The target is a phage integrase central domain-containing protein from Hyphomicrobiales, possibly just one domain of it.

Target sequence: MQAYRKVTREGGDPLATPREARRIVPTFRVAAEIVHAEHEISWKNPKHAKQWITTLTQYAYPVIGDYRVNAIATSDVLRVLSPIWLTKPENAIRVRQRISTVMDWAKAAGYRSEHNPVEGVTRGLPKQTDTDQHHAAVPLQ

The binder is an antibody Fv, starting from: VH: EVQLVQSGAEVKKPGSSVKVSCKASGYKFTDYEIHWVRQAPGQGLEWIGEIVPDDGDTKYNQKFKDRATLTVDKSTSTAYMELSSLRSEDTAVYYCARMYITRYLISNAVWGQGTLVTVSS VL: DIQMTQSPSSVSASVGDRVTITCKASQSISDYLAWYQQKPGKSPKLLIYKATSLQSGVPSRFSDSGSGTDFTLTISSLQPEDFATYFCQQFYGDALTFGGGTKVEIK

Structure prediction before any mutation:
Amino acid sequence: MQAYRKVTREGGDPLATPREARRIVPTFRVAAEIVHAEHEISWKNPKHAKQWITTLTQYAYPVIGDYRVNAIATSDVLRVLSPIWLTKPENAIRVRQRISTVMDWAKAAGYRSEHNPVEGVTRGLPKQTDTDQHHAAVPLQ
Amino acid sequence: EVQLVQSGAEVKKPGSSVKVSCKASGYKFTDYEIHWVRQAPGQGLEWIGEIVPDDGDTKYNQKFKDRATLTVDKSTSTAYMELSSLRSEDTAVYYCARMYITRYLISNAVWGQGTLVTVSS
Amino acid sequence: DIQMTQSPSSVSASVGDRVTITCKASQSISDYLAWYQQKPGKSPKLLIYKATSLQSGVPSRFSDSGSGTDFTLTISSLQPEDFATYFCQQFYGDALTFGGGTKVEIK
Repeated sequence: MQAYRKVTREGGDPLATPREARRIVPTFRVAAEIVHAEHEISWKNPKHAKQWITTLTQYAYPVIGDYRVNAIATSDVLRVLSPIWLTKPENAIRVRQRISTVMDWAKAAGYRSEHNPVEGVTRGLPKQTDTDQHHAAVPLQ
Repeated sequence: EVQLVQSGAEVKKPGSSVKVSCKASGYKFTDYEIHWVRQAPGQGLEWIGEIVPDDGDTKYNQKFKDRATLTVDKSTSTAYMELSSLRSEDTAVYYCARMYITRYLISNAVWGQGTLVTVSS
Repeated sequence: DIQMTQSPSSVSASVGDRVTITCKASQSISDYLAWYQQKPGKSPKLLIYKATSLQSGVPSRFSDSGSGTDFTLTISSLQPEDFATYFCQQFYGDALTFGGGTKVEIK
């Protein structure tokens, strides 16, 4: 303990504490930008990187972009997805996946304690008919 | 494009004050912290303080706490740093920088071009 | 405040050389350290936004190592565009602090 105290006192200040984790809880827009920057490192094609953020900008940000990530509810995700679920089903699936990725990050980073609000969201949406249904094969796995 | 554009160079007399502006564009101003850092000629970087534009909360380097004032104007997306009781050793390039600092990382940092403040008699 | 001691203050090197820069913190900062590059007349540029993680667009010849109090930035094969000043910065404490800088000069 004494060597530990000497190092701290020789630094000229009281022992510094960690920066507060909650200084700013990010909005969805900020969180998405952070997640995008981390994924951009692994992307080789800049068009794919741009599409990832552009799709969120177009469909998610008008509804949840300014919400703090700890306050986003499943009903908010429904409001994002409902307008495009049947009319633009491929975009809707991608938007859902990308919202889910951002919200997983928010929980892992300590900004959110609640479950991922995308979980179970499809129970509030009409069935899409785009799935290949192997009539007898699904149980065989 | 995210940009931080700072006010022009200033020449000041000792004992006076300077107020440097930093206009942000290309993002929602209240989403990120604004930090102020200076660099004396031929020297390293020295943190002055930070401001959270959303609620105006500030933190200062203790060296500057009695002389520096950080403010924002949300309506113009502009941050300000005022330094009073200027001395010749305050001659430096003053930078604003947008950052988001989590427990794990510094993200999405963008720096202004810098403002040279010269303090001479 | 957490003091950051950076060394060397300068290094003369040739293209292709391996360059090593060190930072020492006055107390443990875990891995909450960033590295910046600054070219003359320009603003600093973030290289490493957390220990071991490169900022997008940063060449893989840049790497860092360390945790706690001792940290190292390595440029594995120096290129002409790497002649610059490099700074470490801790973001563990509420007051941010920088190392004194290391100027990498052409030999």

The site joins an arginine-rich loop spanning L15 to T27 with a helix bearing R29, V30, E33, I34 and E38. R68, W105, A109 and Y111 lie alongside. Binder residues are marked HC (heavy chain) or LC (light chain), and unmarked residues are the target's. Numbering is sequential along each chain. All structures and binding effects here are predictions, and none of these binders has been made or tested.

The first variant, HC S107H, is level with the start by the score. The serine in CDR-H3 rests against I34, and the larger histidine also reaches E33. However, the binder shifts and CDR-H3 loses its packing against A109 and Y111, which may cancel the gain. The start remains the running best.

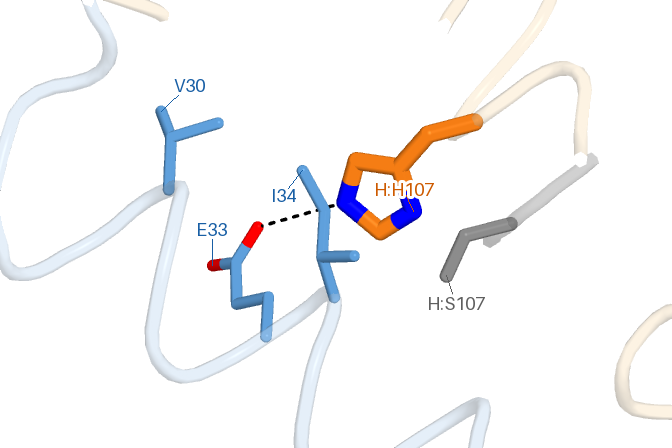
HC S107H, with the old side chain gray, the new one orange, and target V30, E33 and I34 blue. These views use one predicted model apiece and draw its polar contacts as dashes; the text counts only contacts that most of the models share.

With LC Y49F, K50D and S56T, in and beside CDR-L2, the design comes out far behind in the prediction. Originally LC Y49 grazes E38, LC S56 grazes E40 and I41, and LC K50 has no steady partner. The variant cannot be placed reliably. Turning lysine into aspartate near an acidic patch may be unfavorable, but such faint contacts do not explain so large a loss.

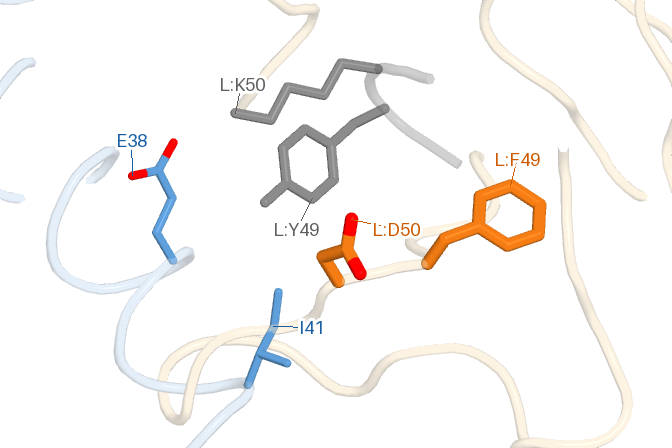
LC Y49F and K50D laid onto the earlier pose, with target E38 and I41.

Combining HC Y32T, HC Y104G and LC G93Y is expected to give a weaker binder than the start. The swaps remove a ring that lies on V30 and hydrogen-bonds to E33, and another that lies on A109. They also add bulk where the glycine backbone bonds to R19. Any of these could hurt, and no dependable pose emerges to distinguish them.

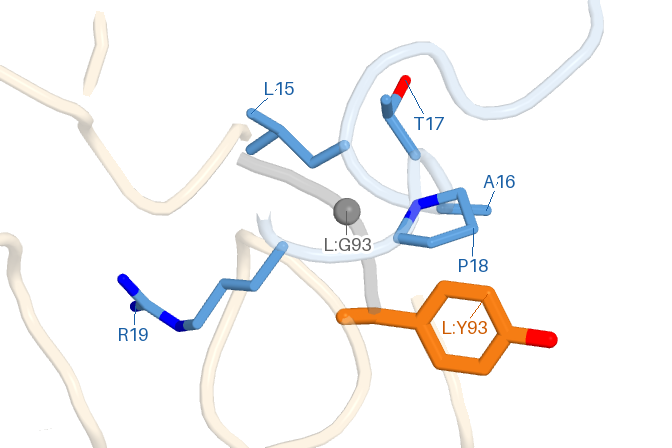
LC G93Y beside the target loop from L15 to R19.

The variant carrying LC S56M, Y92F and L96Y is far inferior by the score. LC S56 is peripheral, but in CDR-L3, LC Y92 covers T17 and P18 and shares a backbone hydrogen bond with R19, while LC L96 leans on that arginine. A tyrosine in place of the leucine might crowd R19, although the new binding geometry is too uncertain to tell.

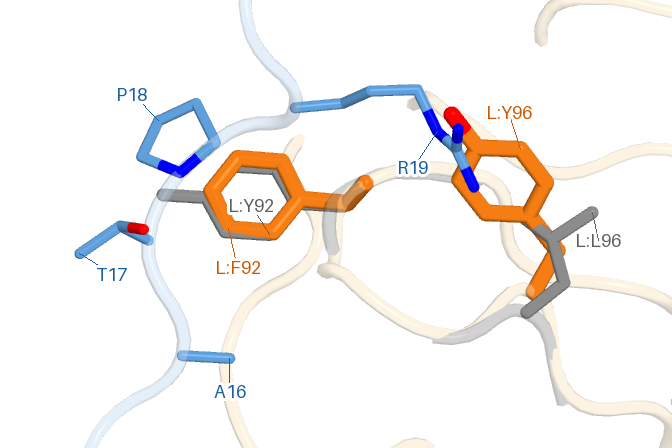
LC Y92F and L96Y overlaid on the earlier pose, with target A16 to R19.

HC Y100F, alone in CDR-H3, comes out ahead in the prediction and becomes the running best. Removing the hydroxyl gives up a hydrogen bond to the I24 backbone, yet the ring still sits on P26, V30 and I34. This nonpolar patch may suit phenylalanine, which has no polar group to strip of water. The binder also resettles, gaining a salt bridge from HC D31 to R29 while losing some contact with A16.

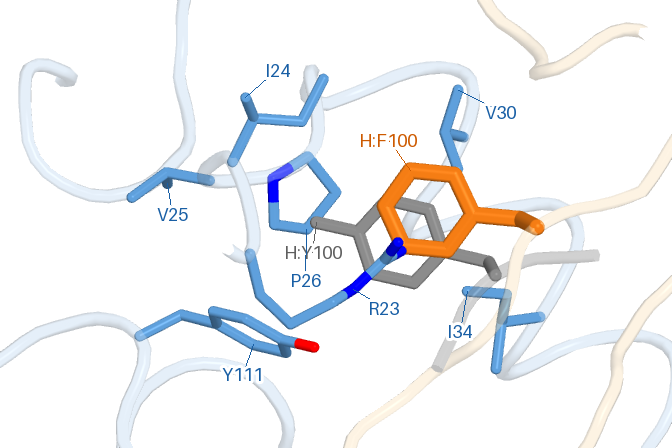
HC Y100F among target I24, P26, V30 and I34.

Adding HC L105I, HC S107H and LC G93S yields a design inferior by the score to that running best. The isoleucine packs against I34 and E38, where leucine made only glancing contact, and the histidine reaches E33. Against this, the backbone bond from LC G93 to R19 disappears, as does the HC D31 salt bridge to R29. These polar losses may outweigh the added packing.

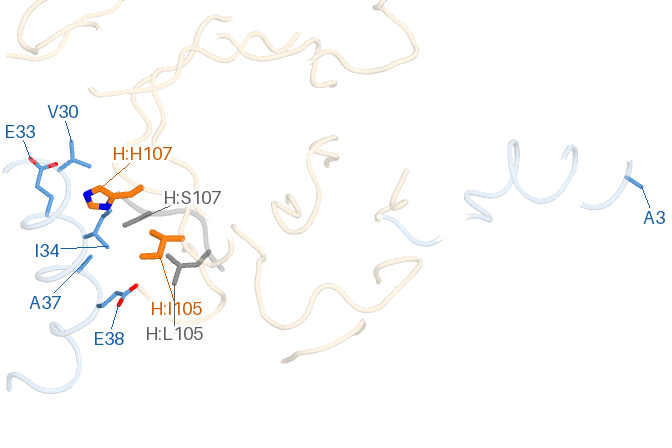
HC S107H and L105I with target E33, I34 and E38.

HC D54Y, S107H and A109P together are expected to make a stronger binder, and all are carried forward. In CDR-H2, HC Y54 trades a salt bridge with R68 for packing against it, as aromatic rings often do with arginine. HC H107 now hydrogen-bonds to E33 while lying against E33 and I34, and HC D31 gains a bond to T27. HC P109 has no steady target contact but might stiffen CDR-H3. No single swap can be given the credit.

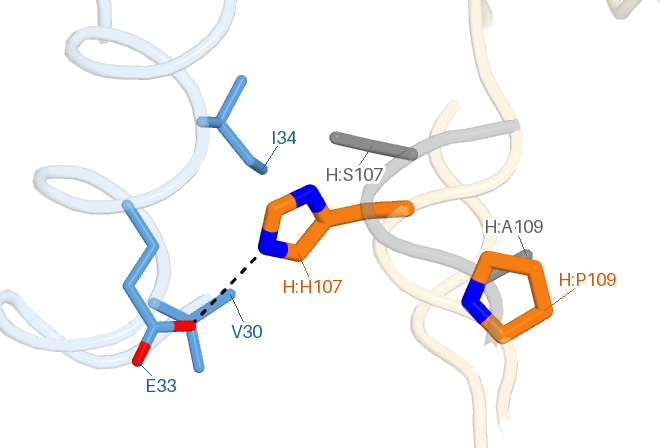
HC S107H and A109P, shown with target V30, E33 and I34.

A variant with HC Y104W, H107D and N108K falls far behind this new running best in the prediction. HC Y104 and N108 only skim the target beforehand, whereas HC H107 bonds to E33. An aspartate there would face a like charge, a plausible cause, but with simultaneous swaps and no trustworthy pose it remains an inference.

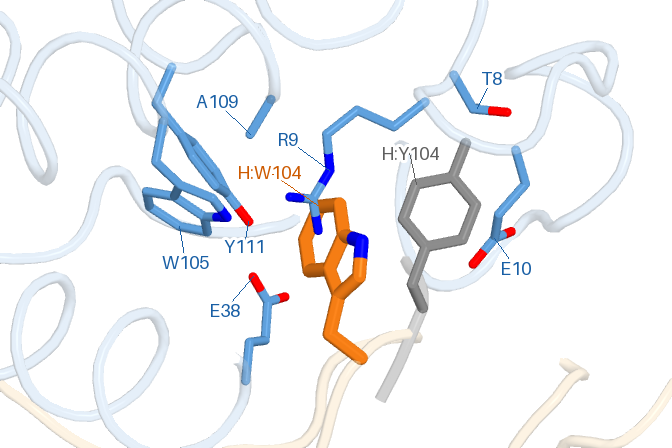
HC Y104W with target E38, W105, A109 and Y111.

LC G93S by itself leaves the score essentially unchanged and is not kept. In the running best, the glycine only brushes P18 and R19, and serine sits just as loosely by A16, T17 and R19. A shift brings HC D57 into a salt bridge with R23 but breaks the HC R103 backbone bond to E20, apparently an even trade.

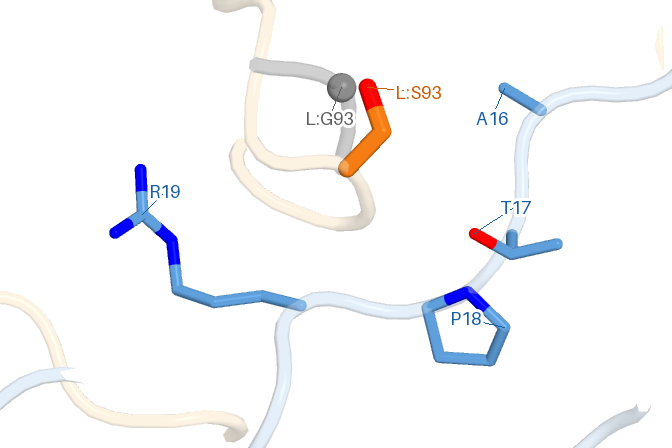
LC G93S next to target A16, T17, P18 and R19.

HC E50W, HC H107N and LC Y92W produce what is expected to be a much weaker binder. The first removes a salt bridge to R19, the second replaces the ring lying against E33 and I34, and the third enlarges the ring over T17 and P18. The prediction settles on no convincing arrangement. Lost charge pairing and crowding around R19 are both reasonable suspects.

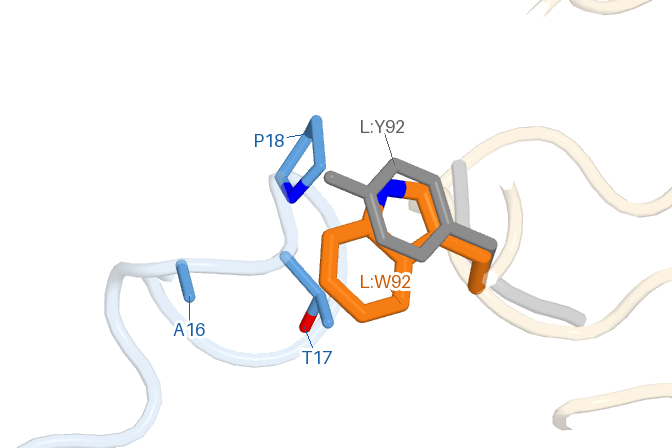
LC Y92W placed on the earlier pose, with target A16, T17 and P18.

With HC Y54L, HC R103Y and LC G93K, the prediction is roughly a tie, so the running best stays. Leucine still packs against R68, and the lysine meets P18. HC R103 had contacted P14 and E20, while tyrosine spreads across V7, E20, A109 and Y111 and bonds to the A109 backbone. The broader contact brings no net benefit, perhaps because LC D94 loses its backbone bond to R19.

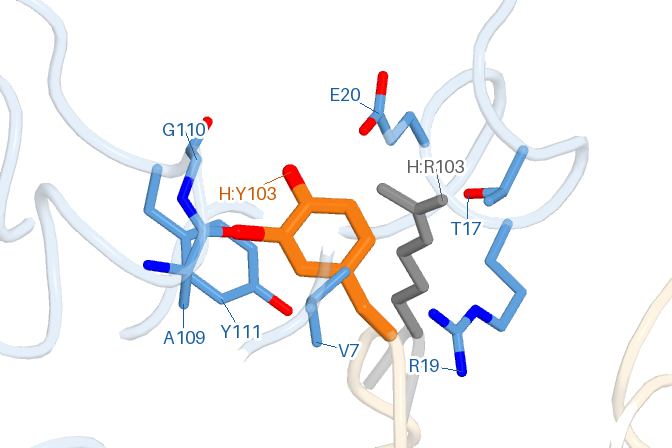
HC R103Y amid target V7, E20, A109 and Y111.

The combination of HC K28I, LC D31N and LC G93S is superior by the score and becomes the running best. In CDR-H1, HC K28 paired with D66 but also held its positive charge close to R29. Isoleucine gives up the salt bridge and keeps the R29 packing without that repulsion. LC N31 has no steady contact, and LC S93 touches only lightly. Elsewhere, HC D57 pairs with R23 and HC Y104 bonds to W105. Since LC G93S alone was neutral, relief of repulsion is an attractive explanation, though HC K28I is never isolated.

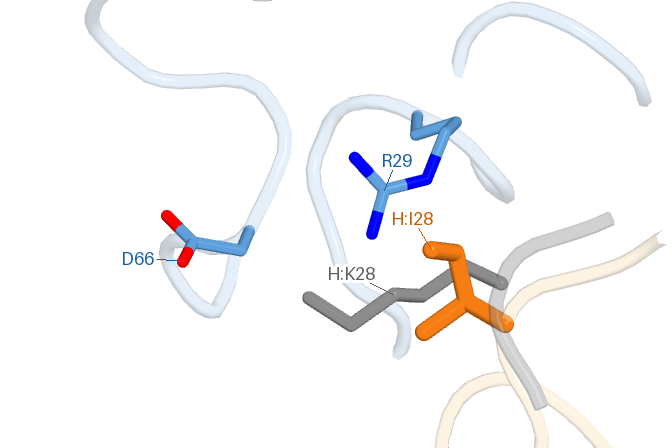
HC K28I with target R29 and D66.

HC Y104H with LC F91Y and Y92V comes out behind in the prediction. The histidine lacks the tyrosine's bond to W105 and merely grazes A109. LC V92 keeps neither the P18 packing nor the backbone bond to R19, and LC Y91 loses a faint touch on R19. The loss probably reflects a looser hold on one or both of these areas.

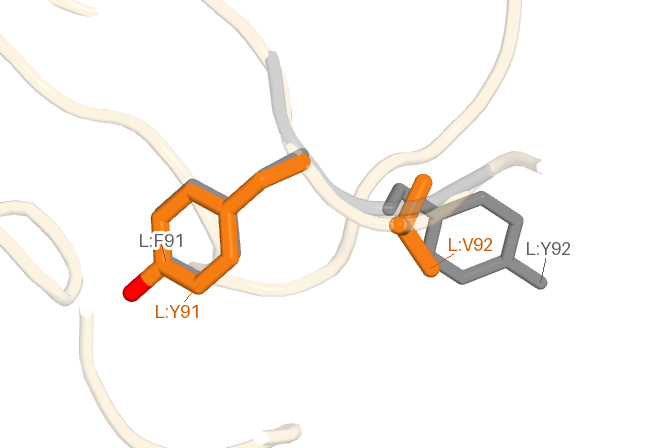
LC Y92V and F91Y, with the old binder laid onto the new pose and no target residue near enough to draw.

The single swap HC D31Y is far inferior to the running best by the score. The aspartate hydrogen-bonds to T27, pairs with R29 and rests on V30. Tyrosine removes the charge and probably cannot fit the same space, and the variant has no reliable placement on the target.

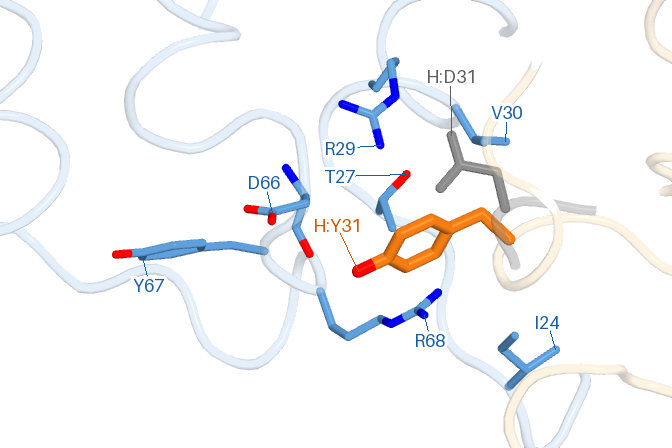
HC D31Y superimposed on the earlier pose, with target T27, R29 and V30.

The best design overall carries HC K28I, D54Y, Y100F, S107H and A109P, plus LC D31N and G93S. It comes out far ahead of the start in the prediction, and its interface is modelled with moderate confidence.

Final sequence: VH: EVQLVQSGAEVKKPGSSVKVSCKASGYIFTDYEIHWVRQAPGQGLEWIGEIVPYDGDTKYNQKFKDRATLTVDKSTSTAYMELSSLRSEDTAVYYCARMFITRYLIHNPVWGQGTLVTVSS VL: DIQMTQSPSSVSASVGDRVTITCKASQSISNYLAWYQQKPGKSPKLLIYKATSLQSGVPSRFSDSGSGTDFTLTISSLQPEDFATYFCQQFYSDALTFGGGTKVEIK

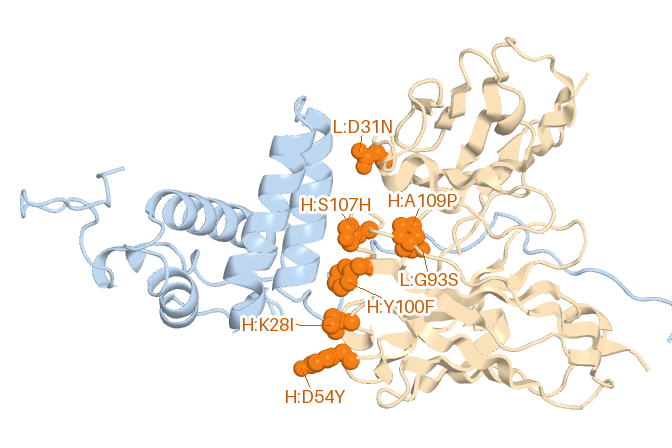
The final complex, with the target pale blue, the binder pale orange and side chains that differ from the start as orange spheres.

The predictions favor a binder that meets this target's arginines with acidic side chains: HC D31 at R29, HC D57 at R23, and HC E50 and LC D94 at R19. Of these, only HC D31 is probed alone. The other clear single-swap preference is for phenylalanine over tyrosine at HC 100, against P26 and V30.

Combined swaps give more tentative support to an uncharged side chain at HC 28, a packing residue such as tyrosine or leucine at HC 54, and tyrosines at HC 32 and LC 92, which hold the helix and the loop respectively. Histidine at HC 107 fits against E33 and I34, though it brings no gain alone. The predictions argue against tyrosine at HC 31 and, less certainly, against acids facing the helix's glutamates or bulkier aromatics around R19. They do not consistently reward extra packing when existing polar contacts are lost along the way.